Side-chain changes in an antibody Fv modelled against a putative bacterial phosphoheptose isomerase

Target sequence: MEKVFKNFTELYLKNLVSSFEPKIIEKIEILANDLNLSWKNGANVFICGNGGSAGNAMHIANDFHYGVGCKRDPQSNDIKNKPGIKIIALPSNPSIITCLANDIGYENIYSHQLKVLGNLNDILIVLSGSGNSKNVINAIVEAHKIGIKTYSITAFDGGKCKEISKENIHFEINDMQIAEDTQLILFHMCMQWLSNTNNQEIE

Starting Fv: VH: QVQLVQSGAEVKKPGASVKVSCKASGYTFTFKFIQWVRQAPGQGLEWMGEIGPLLFPPEYTENFKDRVTMTRDTSTSTVYMELSSLRSEDTAVYYCAREKITPNYYLFFDVWGQGTLVTVSS VL: DIQMTQSPSSLSASVGDRVTITCGASENIDNYLNWYQQKPGKAPKLLIYGASNLYDGVPSRFSGSGSGTDFTLTISSLQPEDFATYYCQNTLELPYTFGQGTKVEIK

Modelled complex:
Amino acid sequence: MEKVFKNFTELYLKNLVSSFEPKIIEKIEILANDLNLSWKNGANVFICGNGGSAGNAMHIANDFHYGVGCKRDPQSNDIKNKPGIKIIALPSNPSIITCLANDIGYENIYSHQLKVLGNLNDILIVLSGSGNSKNVINAIVEAHKIGIKTYSITAFDGGKCKEISKENIHFEINDMQIAEDTQLILFHMCMQWLSNTNNQEIE
Amino acid sequence: QVQLVQSGAEVKKPGASVKVSCKASGYTFTFKFIQWVRQAPGQGLEWMGEIGPLLFPPEYTENFKDRVTMTRDTSTSTVYMELSSLRSEDTAVYYCAREKITPNYYLFFDVWGQGTLVTVSS
Amino acid sequence: DIQMTQSPSSLSASVGDRVTITCGASENIDNYLNWYQQKPGKAPKLLIYGASNLYDGVPSRFSGSGSGTDFTLTISSLQPEDFATYYCQNTLELPYTFGQGTKVEIK
Repeated sequence: MEKVFKNFTELYLKNLVSSFEPKIIEKIEILANDLNLSWKNGANVFICGNGGSAGNAMHIANDFHYGVGCKRDPQSNDIKNKPGIKIIALPSNPSIITCLANDIGYENIYSHQLKVLGNLNDILIVLSGSGNSKNVINAIVEAHKIGIKTYSITAFDGGKCKEISKENIHFEINDMQIAEDTQLILFHMCMQWLSNTNNQEIE
Repeated sequence: QVQLVQSGAEVKKPGASVKVSCKASGYTFTFKFIQWVRQAPGQGLEWMGEIGPLLFPPEYTENFKDRVTMTRDTSTSTVYMELSSLRSEDTAVYYCAREKITPNYYLFFDVWGQGTLVTVSS
Repeated sequence: DIQMTQSPSSLSASVGDRVTITCGASENIDNYLNWYQQKPGKAPKLLIYGASNLYDGVPSRFSGSGSGTDFTLTISSLQPEDFATYYCQNTLELPYTFGQGTKVEIK
């Protein structure tokens, strides 16, 4: 029983680490570069997902809104700040979500927000393990009508999101929890990279 | 097609070292584990150890931990097993194998190298 | 370390026979047990993983059963190409120990 749990946890970690193949690392770098350009140009970054991926979207939004611009002085408790990335988690306002779901359908809860807020050359990031939820598919379709560059972060077979997004970061994982772990890990990699690179360049 | 191709047979004297290579092709090697198994003539399979990515230090059986070193070269998709202080009882075929983990967390060795005969004789 | 003990160490059987090989673990390994086939001069081939799951491409005459400490590999109708040595393997924990092997000879 103790050994079975230990074996399970070891294999979980092996699967997680194994999912970060070199081709995935290359695609994360492309995303990091686009996030950096959006930061410099003041473009919006929209992020969305369902369930745990909605929670991840809000977590990542905080990291890039505030955390990416923070530099902690190791000699003191002082934090030096610059404004972060204009990132907007589309799941974050439950009043908007319930209104849109009730009045125009759950499949439209993210696409309508893009209609209101989106501009040419903004970025949309979709977090979807299955890649098949209608509300994120509809967000990608609407983003393309506006001229927003689209990323999907997928697992399993990647679903429709993998096929239709401009950029796709696909993890070869058939476990929903590991898929959601990879979402946070890759954006934490991007956040730390951008924070260190740009803070070194700040006079 | 996934393949593991091992270096050729070696003849060594007692007290020497041998370094067996295992080159992977047909899959992304970087974050995967490779297992090492040996088989003395007429004997069964003996698990020696495994090597994985940086976060996972190599693991060796107690019998070999003081004499074996496993290393990897990501740029050439190759792992190496070095066995030092060779004895006549180290005469064996040495295999590398790829591990695979299923979605419901079963681990097995699905692809094996062709084997490398190491003969230790005076 | 988990010790794996196979029985018998060898057997002779005729084409068409039902063949049963057993594997005992020195402690409870749940169903984390694999079976491999090895022909002379060749690397082992996976047959069964997780005690009872047939690996892709393996003929359906092979089956595995058991859990805990007692495991069985069965060949329902022995074929000439099944002349080989069979190994069980623990995969619950390191080291991933093998049984000593069972040699199956065709009469």

The site lies mainly along the target's N-terminal helical stretch, where Lys3 and Lys14 offer positive charges and Val4, Phe8, Leu11, Tyr12 and Val17 offer hydrophobic surface. The light chain starts near Lys3 and Val4, while the heavy chain covers the stretch from Phe8 to Pro22 and reaches Asn174 and Asp175 in a neighbouring loop. Antibody residues carry the prefix H: or L: and are numbered sequentially along each chain; unprefixed residues belong to the target. All structures and outcomes are computed rather than measured, so real binding may differ. Each variant is built on, and compared with, the current lead, initially the starting Fv.

1. The first variant changes H:Ile101 to Gly, removing a CDR-H3 side chain that rests against Leu11, Lys14 and Asn15. Predicted affinity decreases, and the change is dropped. The variant cannot be placed reliably, but glycine probably leaves a gap against the helix and makes the loop more flexible.

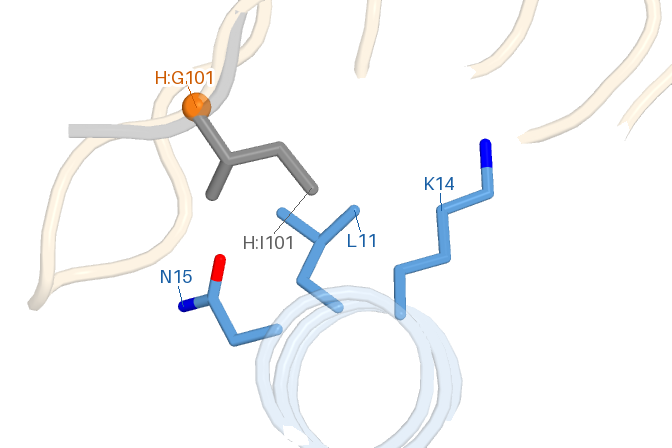
H:Ile101 to Gly is overlaid on the earlier pose near Leu11, Lys14 and Asn15, with the old side chain gray, the new residue orange and the target blue. Each close-up shows one of several predicted models, with close polar atoms joined by dashes; a bond that most other predictions lack is treated as absent in the text.

2. Three changes come together: H:Phe56 to Thr, H:Leu107 to Ile and L:Leu92 to Tyr. The first position contacts Leu13, Lys14 and Val17, the second Leu11, and the third Lys3, Val4 and Asn7. The set lowers predicted affinity and is discarded. No dependable pose emerges, and any of these reshaped hydrophobic contacts could be responsible.

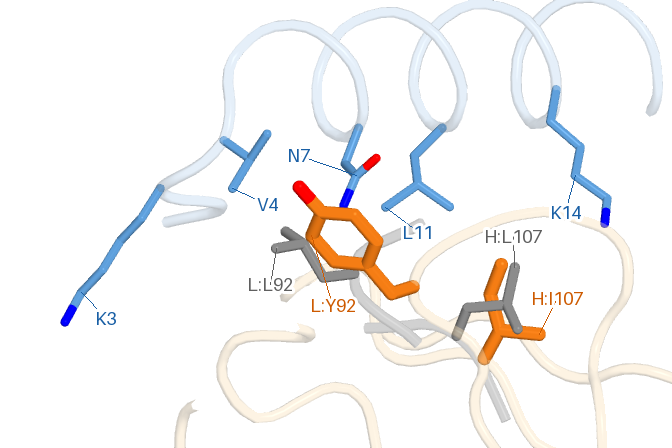
L:Leu92 to Tyr and H:Leu107 to Ile are shown with Lys3, Val4, Asn7, Leu11 and Lys14.

3. Changing H:Glu50 to Tyr replaces a CDR-H2 residue that forms a salt bridge with Lys14. Predicted affinity increases, making this the current lead. The tyrosine only grazes Lys14, so its contacts do not explain the gain. The bridge may be dispensable because H:Glu99 also pairs with that lysine in the starting design.

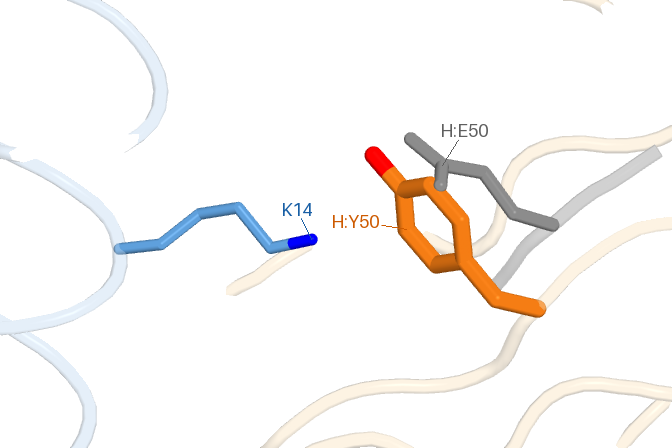
H:Glu50 to Tyr is shown beside Lys14.

4. This variant combines H:Pro103 to Arg, at a contact with Asn174, and L:Glu27 to Lys, at a salt bridge with Lys3. There is a large decrease in predicted affinity, and neither is kept. The binding geometry is uncertain. A lysine facing Lys3 would turn attraction into repulsion, and losing proline may loosen CDR-H3.

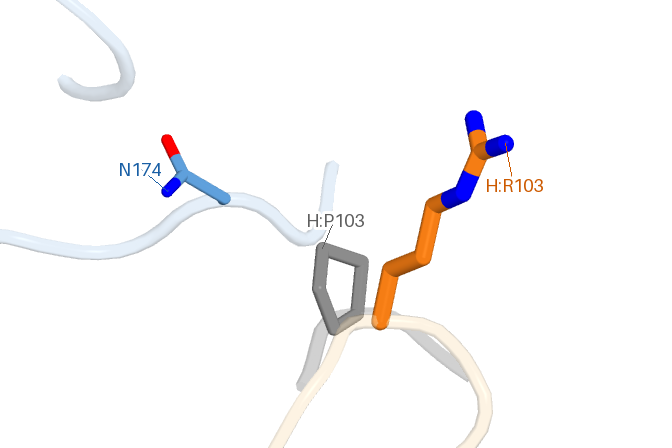
H:Pro103 to Arg is overlaid on the earlier pose near Asn174.

5. In CDR-H2, H:Pro53 to Ser alters a contact with Ser18, and H:Phe56 to Leu alters one with Lys14 and Val17. The pair increases predicted affinity and is carried forward. Both positions keep their partners, while H:Leu55 gains Val17 and H:Leu107 loses Leu11. The loop may settle more comfortably around Val17, though neither change is tested alone.

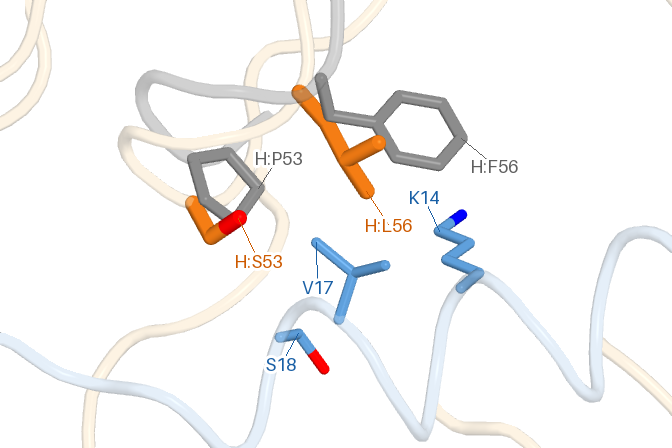
H:Phe56 to Leu and H:Pro53 to Ser are shown with Lys14, Val17 and Ser18.

6. The same loop receives H:Ser53 to Trp, H:Leu54 to Phe and H:Leu56 to Phe, at positions touching Ser18, Pro22, and Lys14 with Val17, respectively. Predicted affinity decreases sharply, so the current lead stands. Without a trustworthy pose, crowding is only an inference. Since the starting design accommodates H:Phe56, the other two rings or their combined bulk are likelier causes.

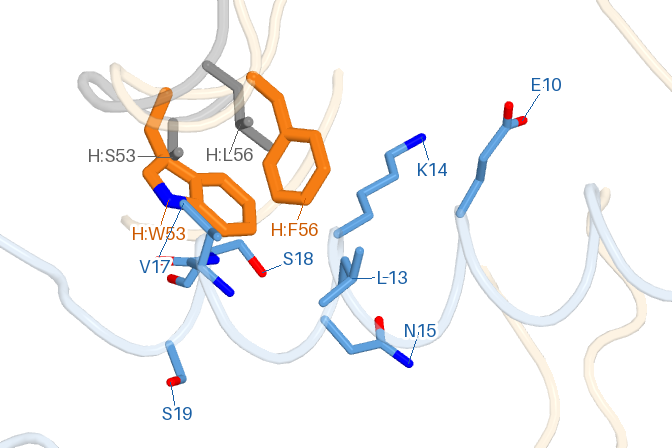
H:Leu56 to Phe and H:Ser53 to Trp are overlaid on the earlier pose near Lys14, Val17, Ser18 and their neighbours.

7. Next, H:Tyr50 to Glu reverts a residue that only brushes Lys14, and L:Leu94 to Lys alters one with no stable target contact. Together they increase predicted affinity, and both are adopted. The salt bridge to Lys14 returns, but L:Lys94 also brings a like charge close to it. Given the earlier gain on removing this glutamate, the bridge alone is an unconvincing explanation.

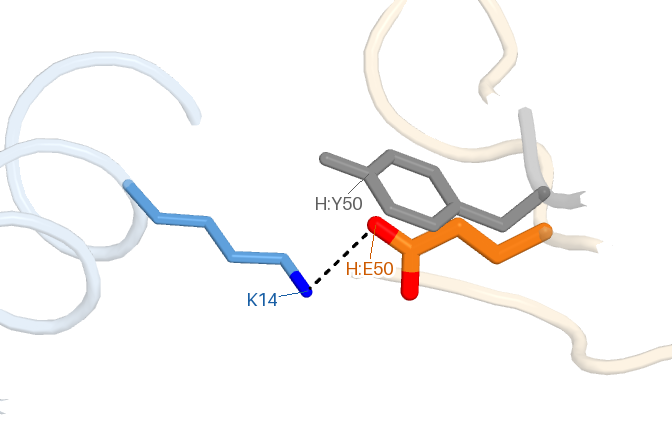
H:Tyr50 to Glu is shown beside Lys14.

8. Two tyrosines are replaced, through H:Tyr105 to Asn and L:Tyr32 to Phe. The first lies against Phe8, Leu11 and Tyr12 and hydrogen-bonds to Asp175; the second touches Val4. A large decrease in predicted affinity rules the pair out. L:Phe32 keeps Val4 and H:Leu55 gains Phe20, but H:Asn105 retains only Leu11. Losing the aromatic packing and hydrogen bond is the probable cause, though it is not isolated.

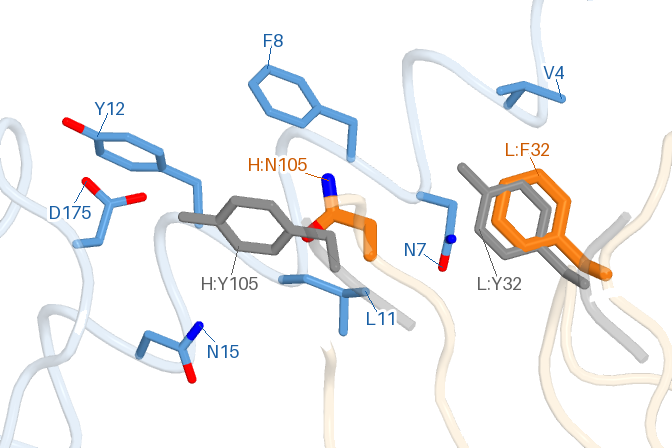
H:Tyr105 to Asn and L:Tyr32 to Phe are shown with target residues including Val4, Phe8, Leu11, Tyr12 and Asp175.

9. Here H:Phe33 to Arg replaces a ring lying against Lys14, while L:Asn28 to Ser affects a residue without a lasting contact. Predicted affinity decreases markedly, and both are abandoned. The complex is poorly defined, but arginine would plausibly repel Lys14, whereas phenylalanine can cover its aliphatic stem.

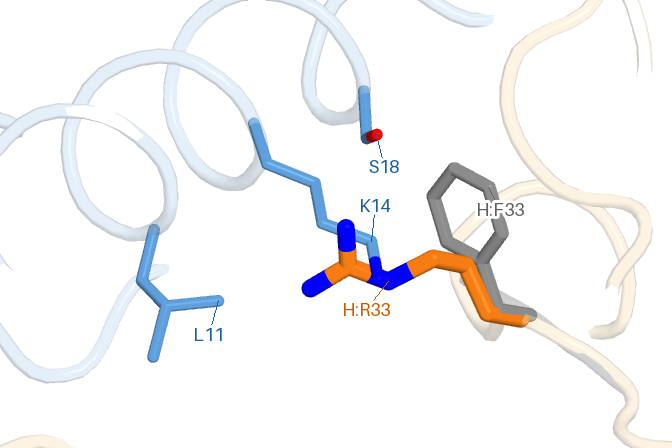
H:Phe33 to Arg is overlaid on the earlier pose near Leu11, Lys14 and Ser18.

10. The change H:Asn104 to Glu adds charge at a CDR-H3 position that does not steadily engage the target. Predicted affinity is essentially unchanged, and the current lead remains. The glutamate finds no partner either, which probably explains its neutrality. Elsewhere, H:Lys32 gains a hydrogen bond to the Glu172 backbone without evident benefit.

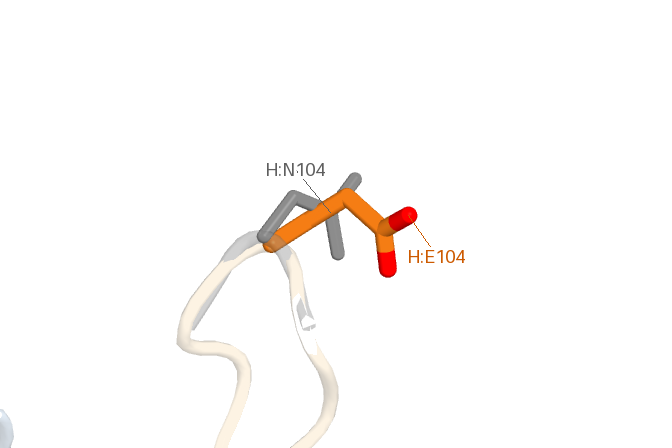
H:Asn104 to Glu is shown with no target residue close enough to draw.

11. This variant pairs H:Lys32 to Thr with L:Thr91 to Glu. The lysine lightly touches Ser18, Ser19 and Glu172, and the threonine grazes Asn7. The result is a steep decrease in predicted affinity, and neither is retained. H:Thr32 makes no stable contact, L:Glu91 still skims Asn7, and H:Leu56 loses Lys14. These modest losses hardly explain the drop; altered loop support or a poorly solvated glutamate might.

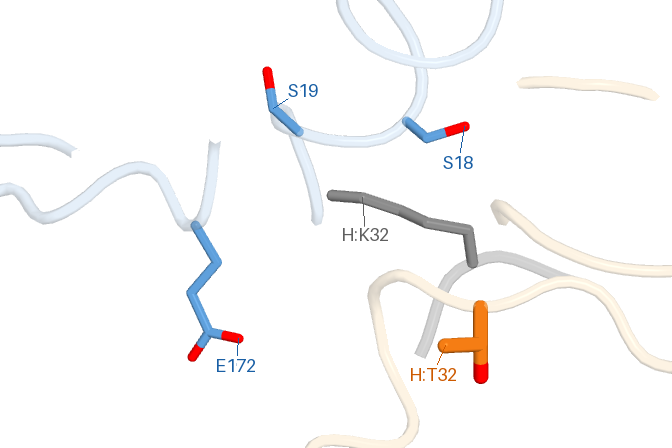
H:Lys32 to Thr is shown with Ser18, Ser19 and Glu172.

12. On its own, L:Glu27 to Trp replaces a CDR-L1 salt-bridge partner of Lys3. Predicted affinity decreases, so glutamate stays. The indole lies against Lys3, and H:Leu54 and H:Leu55 gain Pro22 and Phe20, respectively. Packing apparently cannot replace the charge pair, a reading consistent with the earlier variant bearing lysine here.

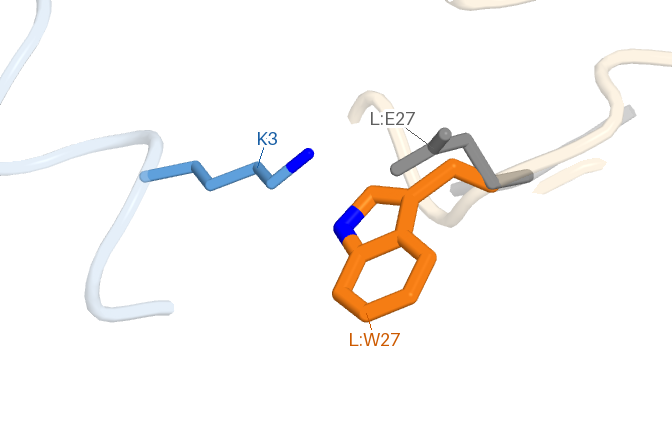
L:Glu27 to Trp is shown beside Lys3.

13. The next set comprises H:Phe31 to Thr, H:Leu54 to Pro and L:Tyr55 to Glu. In the current lead, H:Leu54 grazes Pro22 and neither aromatic residue holds a steady contact. Predicted affinity increases, and all three are kept. H:Thr31 meets Glu21, and H:Thr28 now touches and hydrogen-bonds to Glu172, while L:Leu92 loses Asn7. H:Pro54 still grazes Pro22, and L:Glu55 remains unengaged. CDR-H1 may fit this acidic edge better, but the credit cannot be divided.

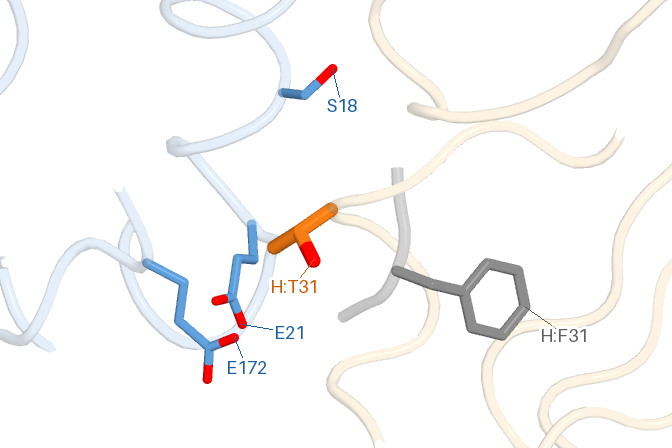
H:Phe31 to Thr is shown with Ser18, Glu21 and Glu172.

14. H:Asn104 to Glu returns, now with L:Asn31 to Lys; neither asparagine has a persistent target contact. Predicted affinity holds level, and the pair is not adopted. H:Thr31 gains Glu172 and L:Leu92 regains Asn7, but both new charges remain unpaired with the target, which likely limits their influence.

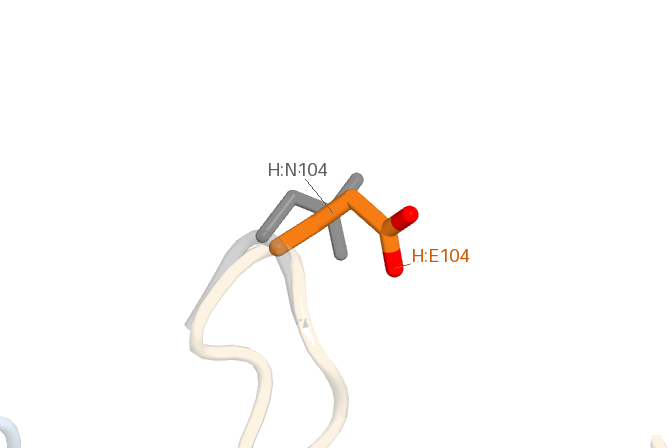
H:Asn104 to Glu is shown, again without any target residue in drawing range.

15. The change H:Glu50 to Gly removes a salt bridge to Lys14, alongside H:Phe108 to Leu and L:Asn31 to Lys at positions lacking steady contacts. An increase in predicted affinity makes this the current lead. None of the new residues engages the target, but H:Glu59 now bridges to Lys14 and L:Lys94 no longer sits close to it. H:Ile101 gains Asn15, L:Leu92 regains Asn7, and H:Thr31 loses Glu21. The freed space may let the charges around Lys14 rearrange, although no single change is isolated.

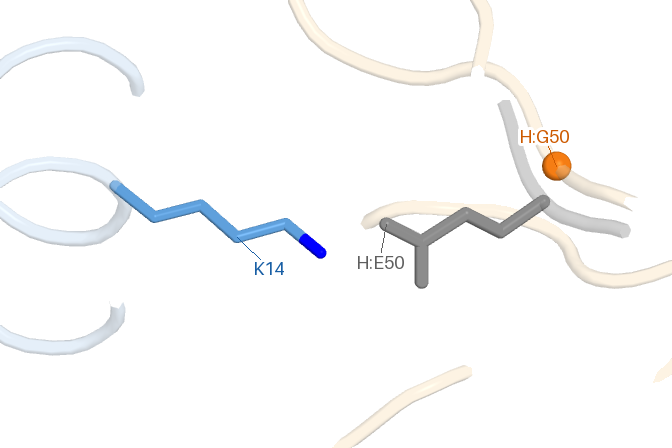
H:Glu50 to Gly is shown beside Lys14.

16. The change L:Leu92 to Ile moves the branch point of a CDR-L3 side chain touching Lys3, Val4 and Asn7. Predicted affinity stays about the same, and leucine is retained. Isoleucine keeps only Lys3, suggesting that the other two contacts contribute little here.

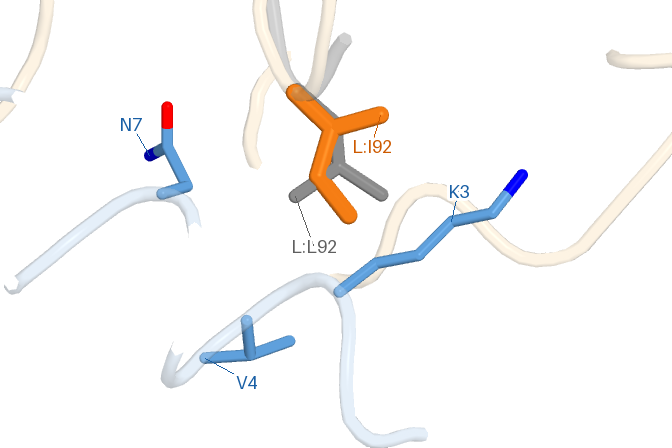
L:Leu92 to Ile is shown with Lys3, Val4 and Asn7.

The best design is variant 15, with a confidently modelled interface and much higher predicted affinity than the start. It carries H:Thr31, H:Gly50, H:Ser53, H:Pro54, H:Leu56, H:Leu108, L:Lys31, L:Glu55 and L:Lys94.

Final Fv: VH: QVQLVQSGAEVKKPGASVKVSCKASGYTFTTKFIQWVRQAPGQGLEWMGGIGSPLLPPEYTENFKDRVTMTRDTSTSTVYMELSSLRSEDTAVYYCAREKITPNYYLLFDVWGQGTLVTVSS VL: DIQMTQSPSSLSASVGDRVTITCGASENIDKYLNWYQQKPGKAPKLLIYGASNLEDGVPSRFSGSGSGTDFTLTISSLQPEDFATYYCQNTLEKPYTFGQGTKVEIK

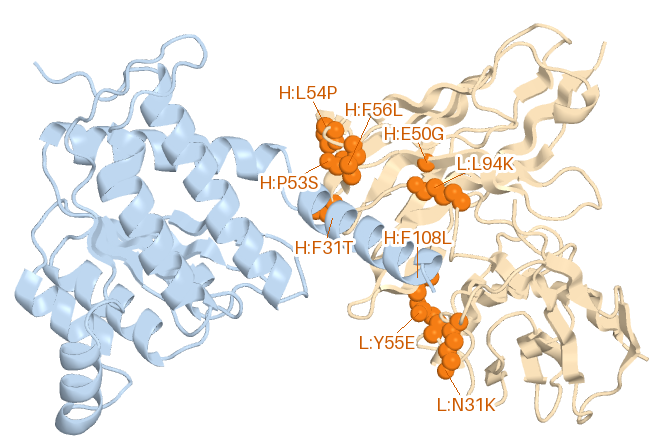
The final complex shows the target in pale blue, the binder in pale orange and the side chains differing from the start as orange spheres.

The predictions favor acidic partners for both target lysines: L:Glu27 and L:Glu93 for Lys3, and H:Glu59 and H:Glu99 for Lys14, with no need for an acid at H:50. Between the lysines, they favor an aliphatic H:Ile101 against Leu11 and Asn15, and an aromatic hydrogen-bond donor, H:Tyr105, spanning Phe8, Leu11, Tyr12 and Asp175. H:Phe33 covers Lys14, leucines at H:55 and H:56 cover Val17, and the small polar H:Ser53 and H:Thr28 meet Ser18 and Glu172.

They disfavor stripping H:Ile101 or trading the L:Glu27 charge for bulk. On the weaker evidence of combined changes, they also argue against shrinking H:Tyr105, crowding CDR-H2 with rings, replacing H:Lys32 and L:Thr91 together, and placing positive charge at L:27 or H:33, directly facing the target's lysines.